# Fitting a minibinder to a loop-rich surface of a Streptomyces DUF4232 protein

A site made mostly of loops poses a mixed chemical problem. Nonpolar side chains lie among charges and exposed backbone groups, and a binder has to cover the former without leaving the latter cut off from water and unpaired. Here such a site, on a DUF4232 domain-containing protein from Streptomyces, faced a 74-residue minibinder. All structures and binding effects described here were computed, not measured.

Target sequence: MRTSRIRTTAAAAATVAATLALTLSAAGGATAATGKAADVRACDGQEMSYTVLHRFPQQQGEHLLITAKNADSKPCWVTSYPSVMLGDSVNVLPHSRKDAPGGSTRITIKPGGKVYSAVNLFSDHVNTHTSESFSLAMRNEEGGTGPAAEQTSFGSDGTPSKFTWTEADVLNWNTAKPYDF

Starting binder: MEKRILAYFKFKDLEVELFLENGRFHLILRIGGKKYEASAPFTEENLQIFKDSFRLLVAKYSGVSPSDIDIEEV

Predicted starting complex, target first:
Amino acid sequence: MRTSRIRTTAAAAATVAATLALTLSAAGGATAATGKAADVRACDGQEMSYTVLHRFPQQQGEHLLITAKNADSKPCWVTSYPSVMLGDSVNVLPHSRKDAPGGSTRITIKPGGKVYSAVNLFSDHVNTHTSESFSLAMRNEEGGTGPAAEQTSFGSDGTPSKFTWTEADVLNWNTAKPYDF
Amino acid sequence: MEKRILAYFKFKDLEVELFLENGRFHLILRIGGKKYEASAPFTEENLQIFKDSFRLLVAKYSGVSPSDIDIEEV
């Protein structure tokens, strides 16, 4: 049984506030507290160049191949899997249970280097959603989420490609492309 | 079971609330006079999903870095 769907109800807005349970100005911030002196930093997405290819549309094995290239002059590391929120969803996708091992290990990406992830798409052809876009964010060492990067899915012809899903999940970052047998 | 607020963010017309109630996670997004919500059973997998969802929604709509936001441990 799926979680609840997005619905729209009456607006409620009042004050600018962070919750008392949130420490917005937590000492050191997640990125600064994790580095060693002169050490490689977590990729926060600002230095990444993303490409998204929609593979096998409407076929078995349909997925969105995410390529992240380090466009900076310095190395950075990624870990786990990216946070991905398809279309107008308000939940991120779950981690795929079919994933390759190694989700907790950092992968260092040299300048110009690439890492890959994929969004696996599944459709029951009844309760479907359709989009050509999604939000993507890297994780930091503490499991937090970096800045959001808005992505468009492209077909092999280089034009935006709509994808349809009932369920979806996300693979760990890998140095090899998934499903590239 | 009592409502337990795990995270809350409000800025201008954006409000995001994550809470646990009656064995379920609830995530409410209010923006531009509209309300969106999701709910799921209390599991470790759903805890990670809902925490990440809260952070990404805040980052997406407010521009505040989600790494600056802590979420209460359940």

In the starting model, the binder's first helix lay across target Met85 and the loop carrying Val90, Asn91 and Val92. The binder's third and fourth strands also reached Val90, while a binder loop met a second target loop at Thr145 and Gly146. Each round altered the best design so far and was judged against it.

## The target's Asn91 loop and nearby strands

In round 1, Leu27Gln likely disfavored complex formation, and strongly. Leu27, on the binder's third strand, had only grazed target Val90 and Asn91, yet with glutamine the binder could not be placed reliably. Such faint contacts did not explain the loss. The leucine may have supported the binder's own hydrophobic core, where an amide would fit poorly, and it was retained.

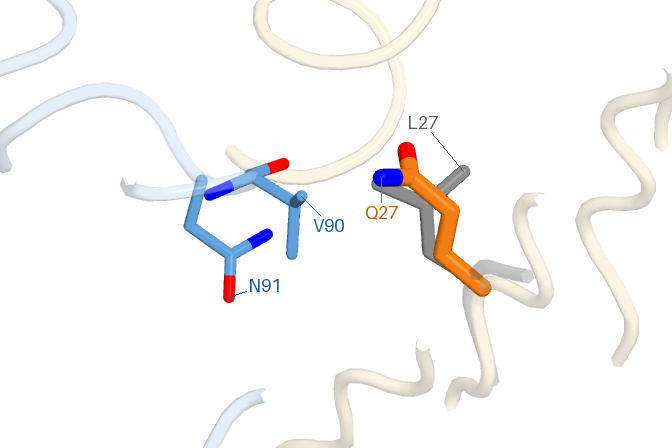
Leu27Gln near target Val90 and Asn91, with the old side chain in gray, the new one in orange and target residues in blue. Dashes in these pictures mark polar contacts in a single prediction; a bond that most other predictions lack is treated as absent in the text.

The takeaway for Phe50Val in round 2 was that predicted binding deteriorated. On the binder helix, Phe50 had rested against target Asn91, whereas the shorter valine found no lasting partner. The binder shifted, and Asn91 also lost its packing with binder Ile49 and its hydrogen bond with binder Ser53. The ring probably helped hold this cluster together, and Phe50 stayed.

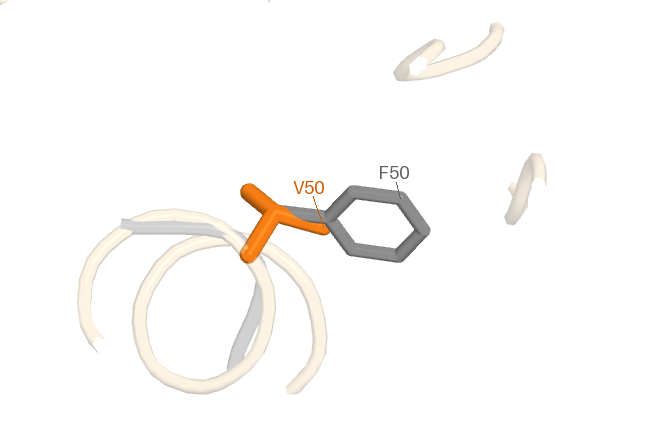
Phe50Val, with no target residue close enough to be drawn.

Predicted affinity for the target after Lys60Met, in round 3, was greatly reduced. Lys60 of the helix had hydrogen-bonded to target Ser135 and lain against Glu150. In a shifted pose, methionine only brushed target Met85 and Ser135. Methionine offers similar length without the charged amine, so this spot beside an acidic residue seemed to prefer a positive hydrogen-bond donor. The starting design remained the best so far.

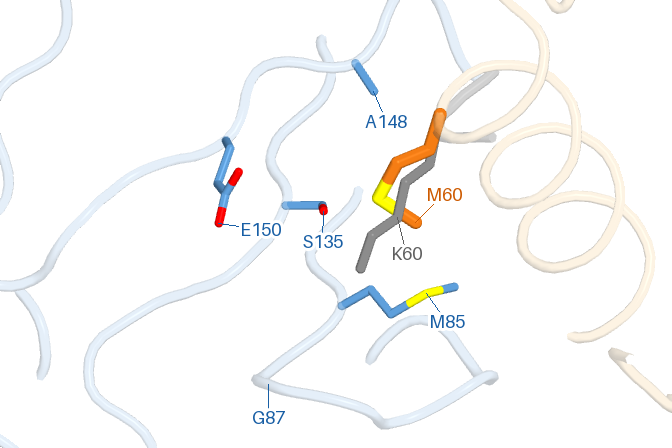
Lys60Met with target Met85, Gly87, Ser135, Ala148 and Glu150.

## The flanks of the interface

In round 4, Tyr36Lys likely favored complex formation. Tyr36, on the binder's fourth strand, had simply leaned on target Val90. Lysine preserved that contact while adding a salt bridge to target Asp88 and a hydrogen bond to its backbone. A hydrocarbon stem ending in a positive charge plausibly suited a valine lying beside an aspartate. The binder moved, and its Glu45 lost a salt bridge to target Arg97, but the change was carried forward.

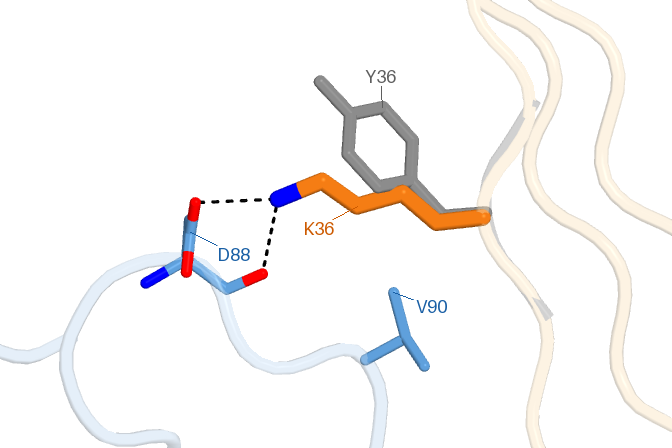
Tyr36Lys with target Asp88 and Val90.

For Ser67Leu in round 5, the takeaway was that modelled binding improved. Ser67, in a binder loop, had made no persistent contact, while leucine settled against target Asn140 and Gly146. Glycine leaves its backbone accessible, and the larger nonpolar side chain probably gained by covering it. As the pose adjusted, binder Arg55 replaced binder Pro66 against target Thr145. Leu67 joined Lys36 in the best design so far.

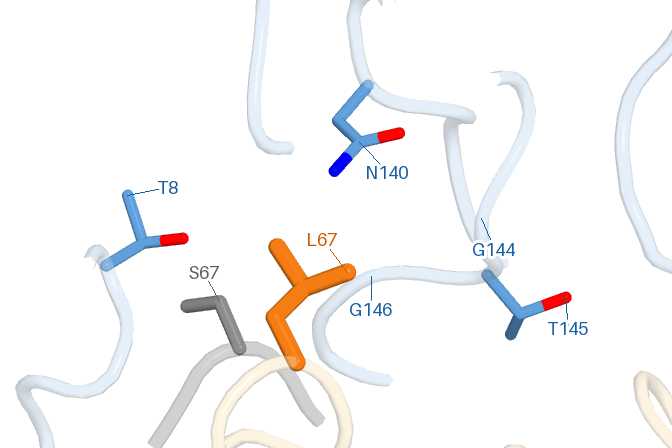
Ser67Leu with target Thr8, Asn140, Gly144, Thr145 and Gly146.

After Ile49Glu in round 6, computed affinity for the target was reduced. Ile49 of the helix had fitted against target Asn91, Val92 and Pro94. Glutamate kept Val92 and Pro94 but let go of Asn91, and in the shifted complex binder Ser53 lost its hydrogen bond to that asparagine. A carboxylate was presumably a poor substitute for a branched hydrocarbon in this niche, and the change was dropped.

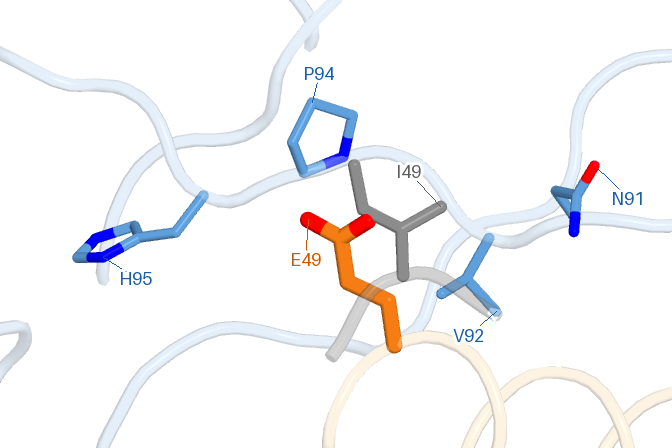
Ile49Glu with target Asn91, Val92, Pro94 and His95.

In round 7, Ser39Asp likely left complex formation about the same. Although the pose shifted, neither side chain at this position on the binder's fourth strand engaged the target consistently. The added charge apparently had little to gain or lose, and Ser39 was kept.

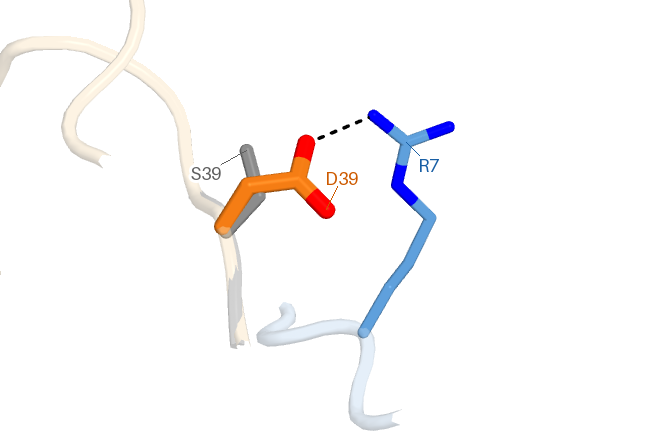
Ser39Asp with target Arg7.

The takeaway for Ile49Phe in round 8 was that binding was predicted to deteriorate. The binder moved, and the ring touched only target Pro94, giving up isoleucine's contacts with Asn91 and Val92. Glutamate and phenylalanine had now both lost the packing on Asn91, which suggested that shape mattered here as well as nonpolar character. Ile49 stayed.

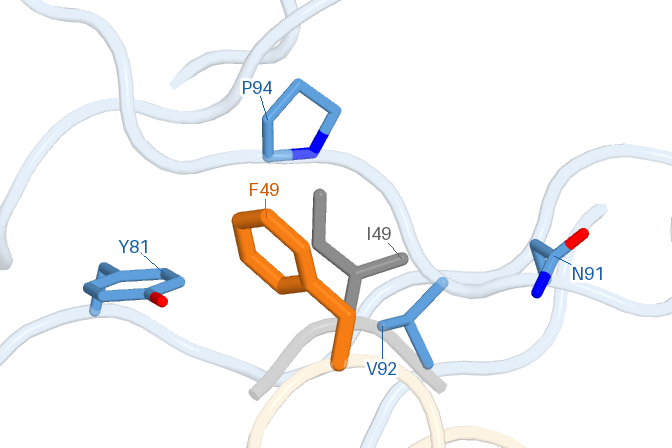
Ile49Phe with target Tyr81, Asn91, Val92 and Pro94.

## The nonpolar surface around target Met85

Expected affinity for the target after Leu57Phe, in round 9, was sharply reduced. Both side chains at this helix position lay against target Met85 and Val90, so the differences appeared among the neighbours. In the new pose, binder Ala38 met Val90 while binder Leu29 left it, and binder Leu56 parted from target Ser83 and Val92. The bulkier ring may have levered the surrounding packing apart. Leu57 was retained.

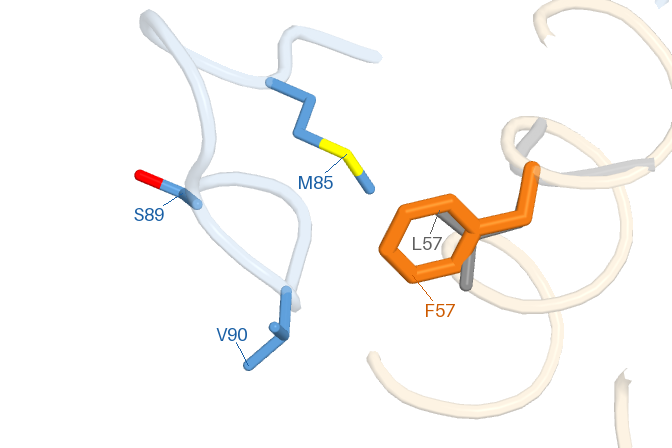
Leu57Phe with target Met85, Ser89 and Val90.

In round 10, Leu56Val and Ala59Phe together likely favored complex formation. Leu56 of the helix had reached target Ser83, Met85, Val92, Ser135, Thr145 and Ala148, of which valine kept only Met85 and Val92. One turn along, Phe59 met target Pro147 and Ala148, as alanine had. Binder Asp52 gained contact with target Thr145, while binder Lys60 lost its hydrogen bond to Ser135.

Aromatic rings often sit well on proline, and the smaller valine may have made room for this one. Neither change was tested alone, however, so the credit belonged to the pair. Both were carried forward.

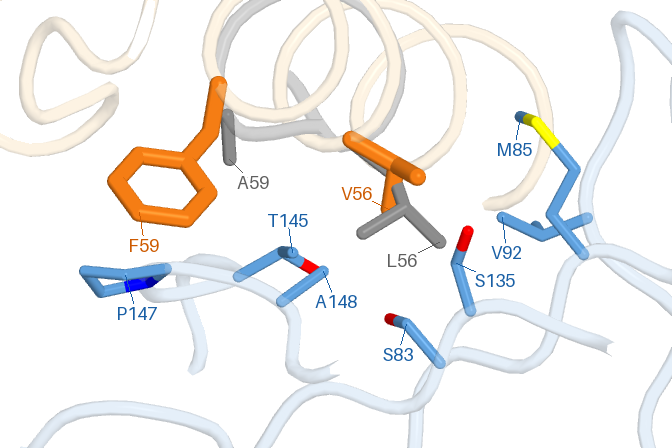
Leu56Val and Ala59Phe with target Ser83, Met85, Val92, Ser135, Thr145, Pro147 and Ala148.

## Where the helix meets the target's polar groups

For Phe50Tyr in round 11, the takeaway was that predicted binding held roughly steady. Tyrosine preserved the ring's contact with target Asn91 and added a hydrogen bond to it. That bond may only have repaid the cost of taking its partners away from water. Set beside the valine result, this pointed to the ring as the useful feature. Phe50 remained in place.

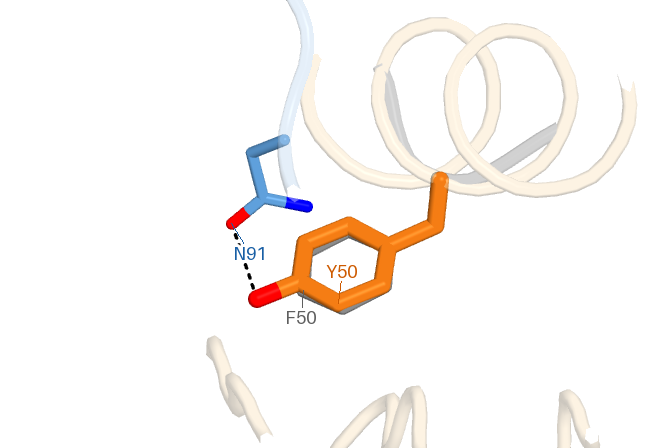
Phe50Tyr with target Asn91.

Modelled affinity for the target after Glu45Gln, in round 12, was essentially unchanged. In the best design so far, Glu45 of the helix was again paired with target Arg97. Neutral glutamine gave up that salt bridge and merely skimmed target Pro94 and His95. An ion pair that came and went between designs probably contributed little, as is common for those exposed to water. The change was not adopted.

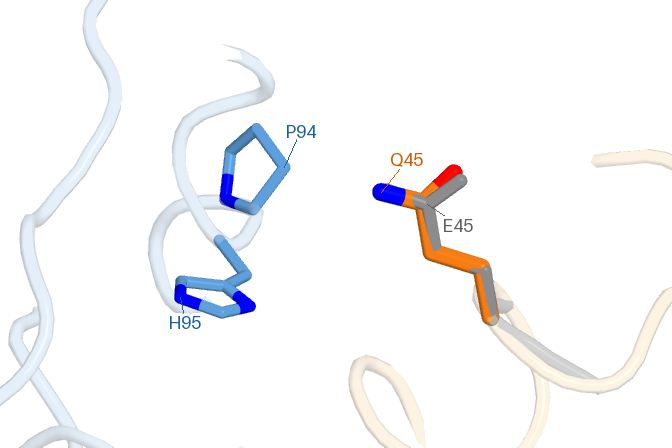
Glu45Gln with target Pro94 and His95.

In round 13, Asp52Tyr likely disfavored complex formation by a wide margin. Asp52 of the helix had formed a salt bridge with target Arg139 and a hydrogen bond with Thr145, while nestling against Val92 and Thr145. With tyrosine, no dependable arrangement of the complex emerged. The lost charge, the added bulk or both could have been responsible, and Asp52 was kept.

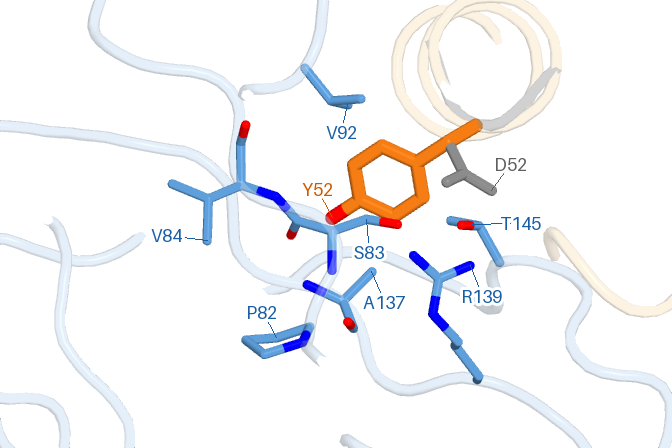
Asp52Tyr among target residues including Ser83, Val92, Arg139 and Thr145.

The takeaway for Ser53Leu in round 14 was that computed binding deteriorated severely. Ser53 of the helix had sat against target Asn91, hydrogen-bonding to it and to the backbone of Val92. The leucine variant's position on the target was uncertain. Its side chain could not make those bonds and was probably too large for so close an approach. Ser53 stayed.

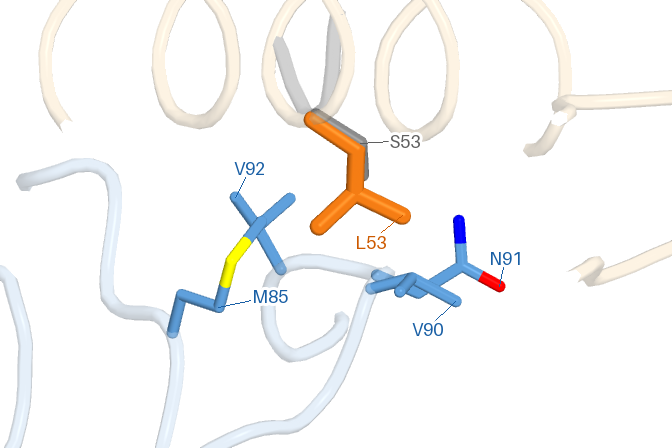
Ser53Leu with target Met85, Val90, Asn91 and Val92.

After Ser53Pro and Leu67Glu, made together in round 15, predicted affinity for the target was greatly reduced, and again no trustworthy pose was found. Proline removed the hydroxyl that had served target Asn91 and Val92, and may have distorted the helix. Glutamate put a charge where leucine had covered target Asn140 and Gly146. The effects could not be separated, and both changes were discarded.

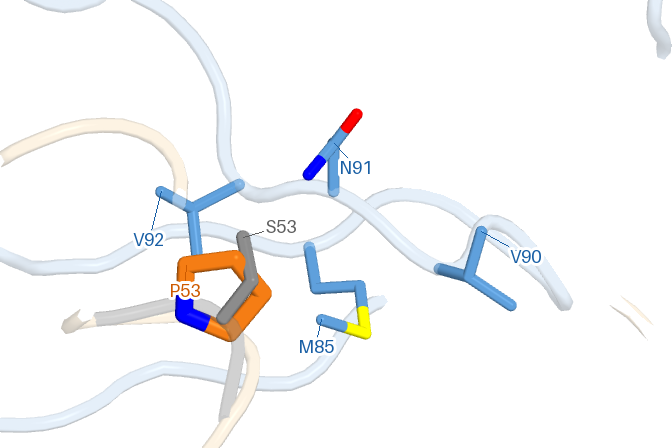
Ser53Pro with target Met85, Val90, Asn91 and Val92.

## The interface as a whole

The best design overall came from round 10 and carried Tyr36Lys, Leu56Val, Ala59Phe and Ser67Leu. It was predicted to bind far better than the starting design, and its interface was modelled with confidence.

Final binder: MEKRILAYFKFKDLEVELFLENGRFHLILRIGGKKKEASAPFTEENLQIFKDSFRVLVFKYSGVSPLDIDIEEV

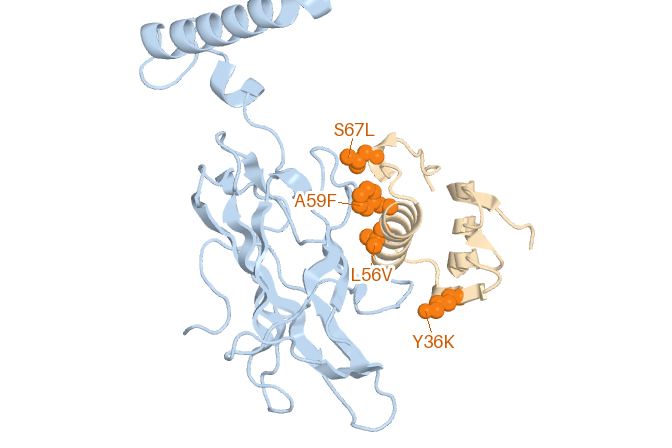
The whole final complex, with the target in pale blue, the binder in pale orange and side chains that differ from the start as orange spheres.

The predictions favored a binder helix fitted closely to the target's Asn91 loop. That meant a branched nonpolar residue at binder position 49, an aromatic ring at 50, a compact acid at 52 facing target Arg139, and a small hydrogen-bonding side chain at 53. Further along, they favored leucine at 57 over target Met85 and Val90, valine at 56 paired with phenylalanine at 59, and lysine at 60, which in the final model bonded to the backbone of target Gly87.

On the flanks, the models preferred lysine at binder position 36 beside target Asp88, and leucine at 67 against target Asn140 and Gly146. They were indifferent to the charge changes tried at 39 and 45. They argued against bulkier side chains at 52, 53 and 57, an acid or a ring at 49, a small residue at 50, removing the amine at 60, and a polar replacement for Leu27, even though that residue scarcely met the target.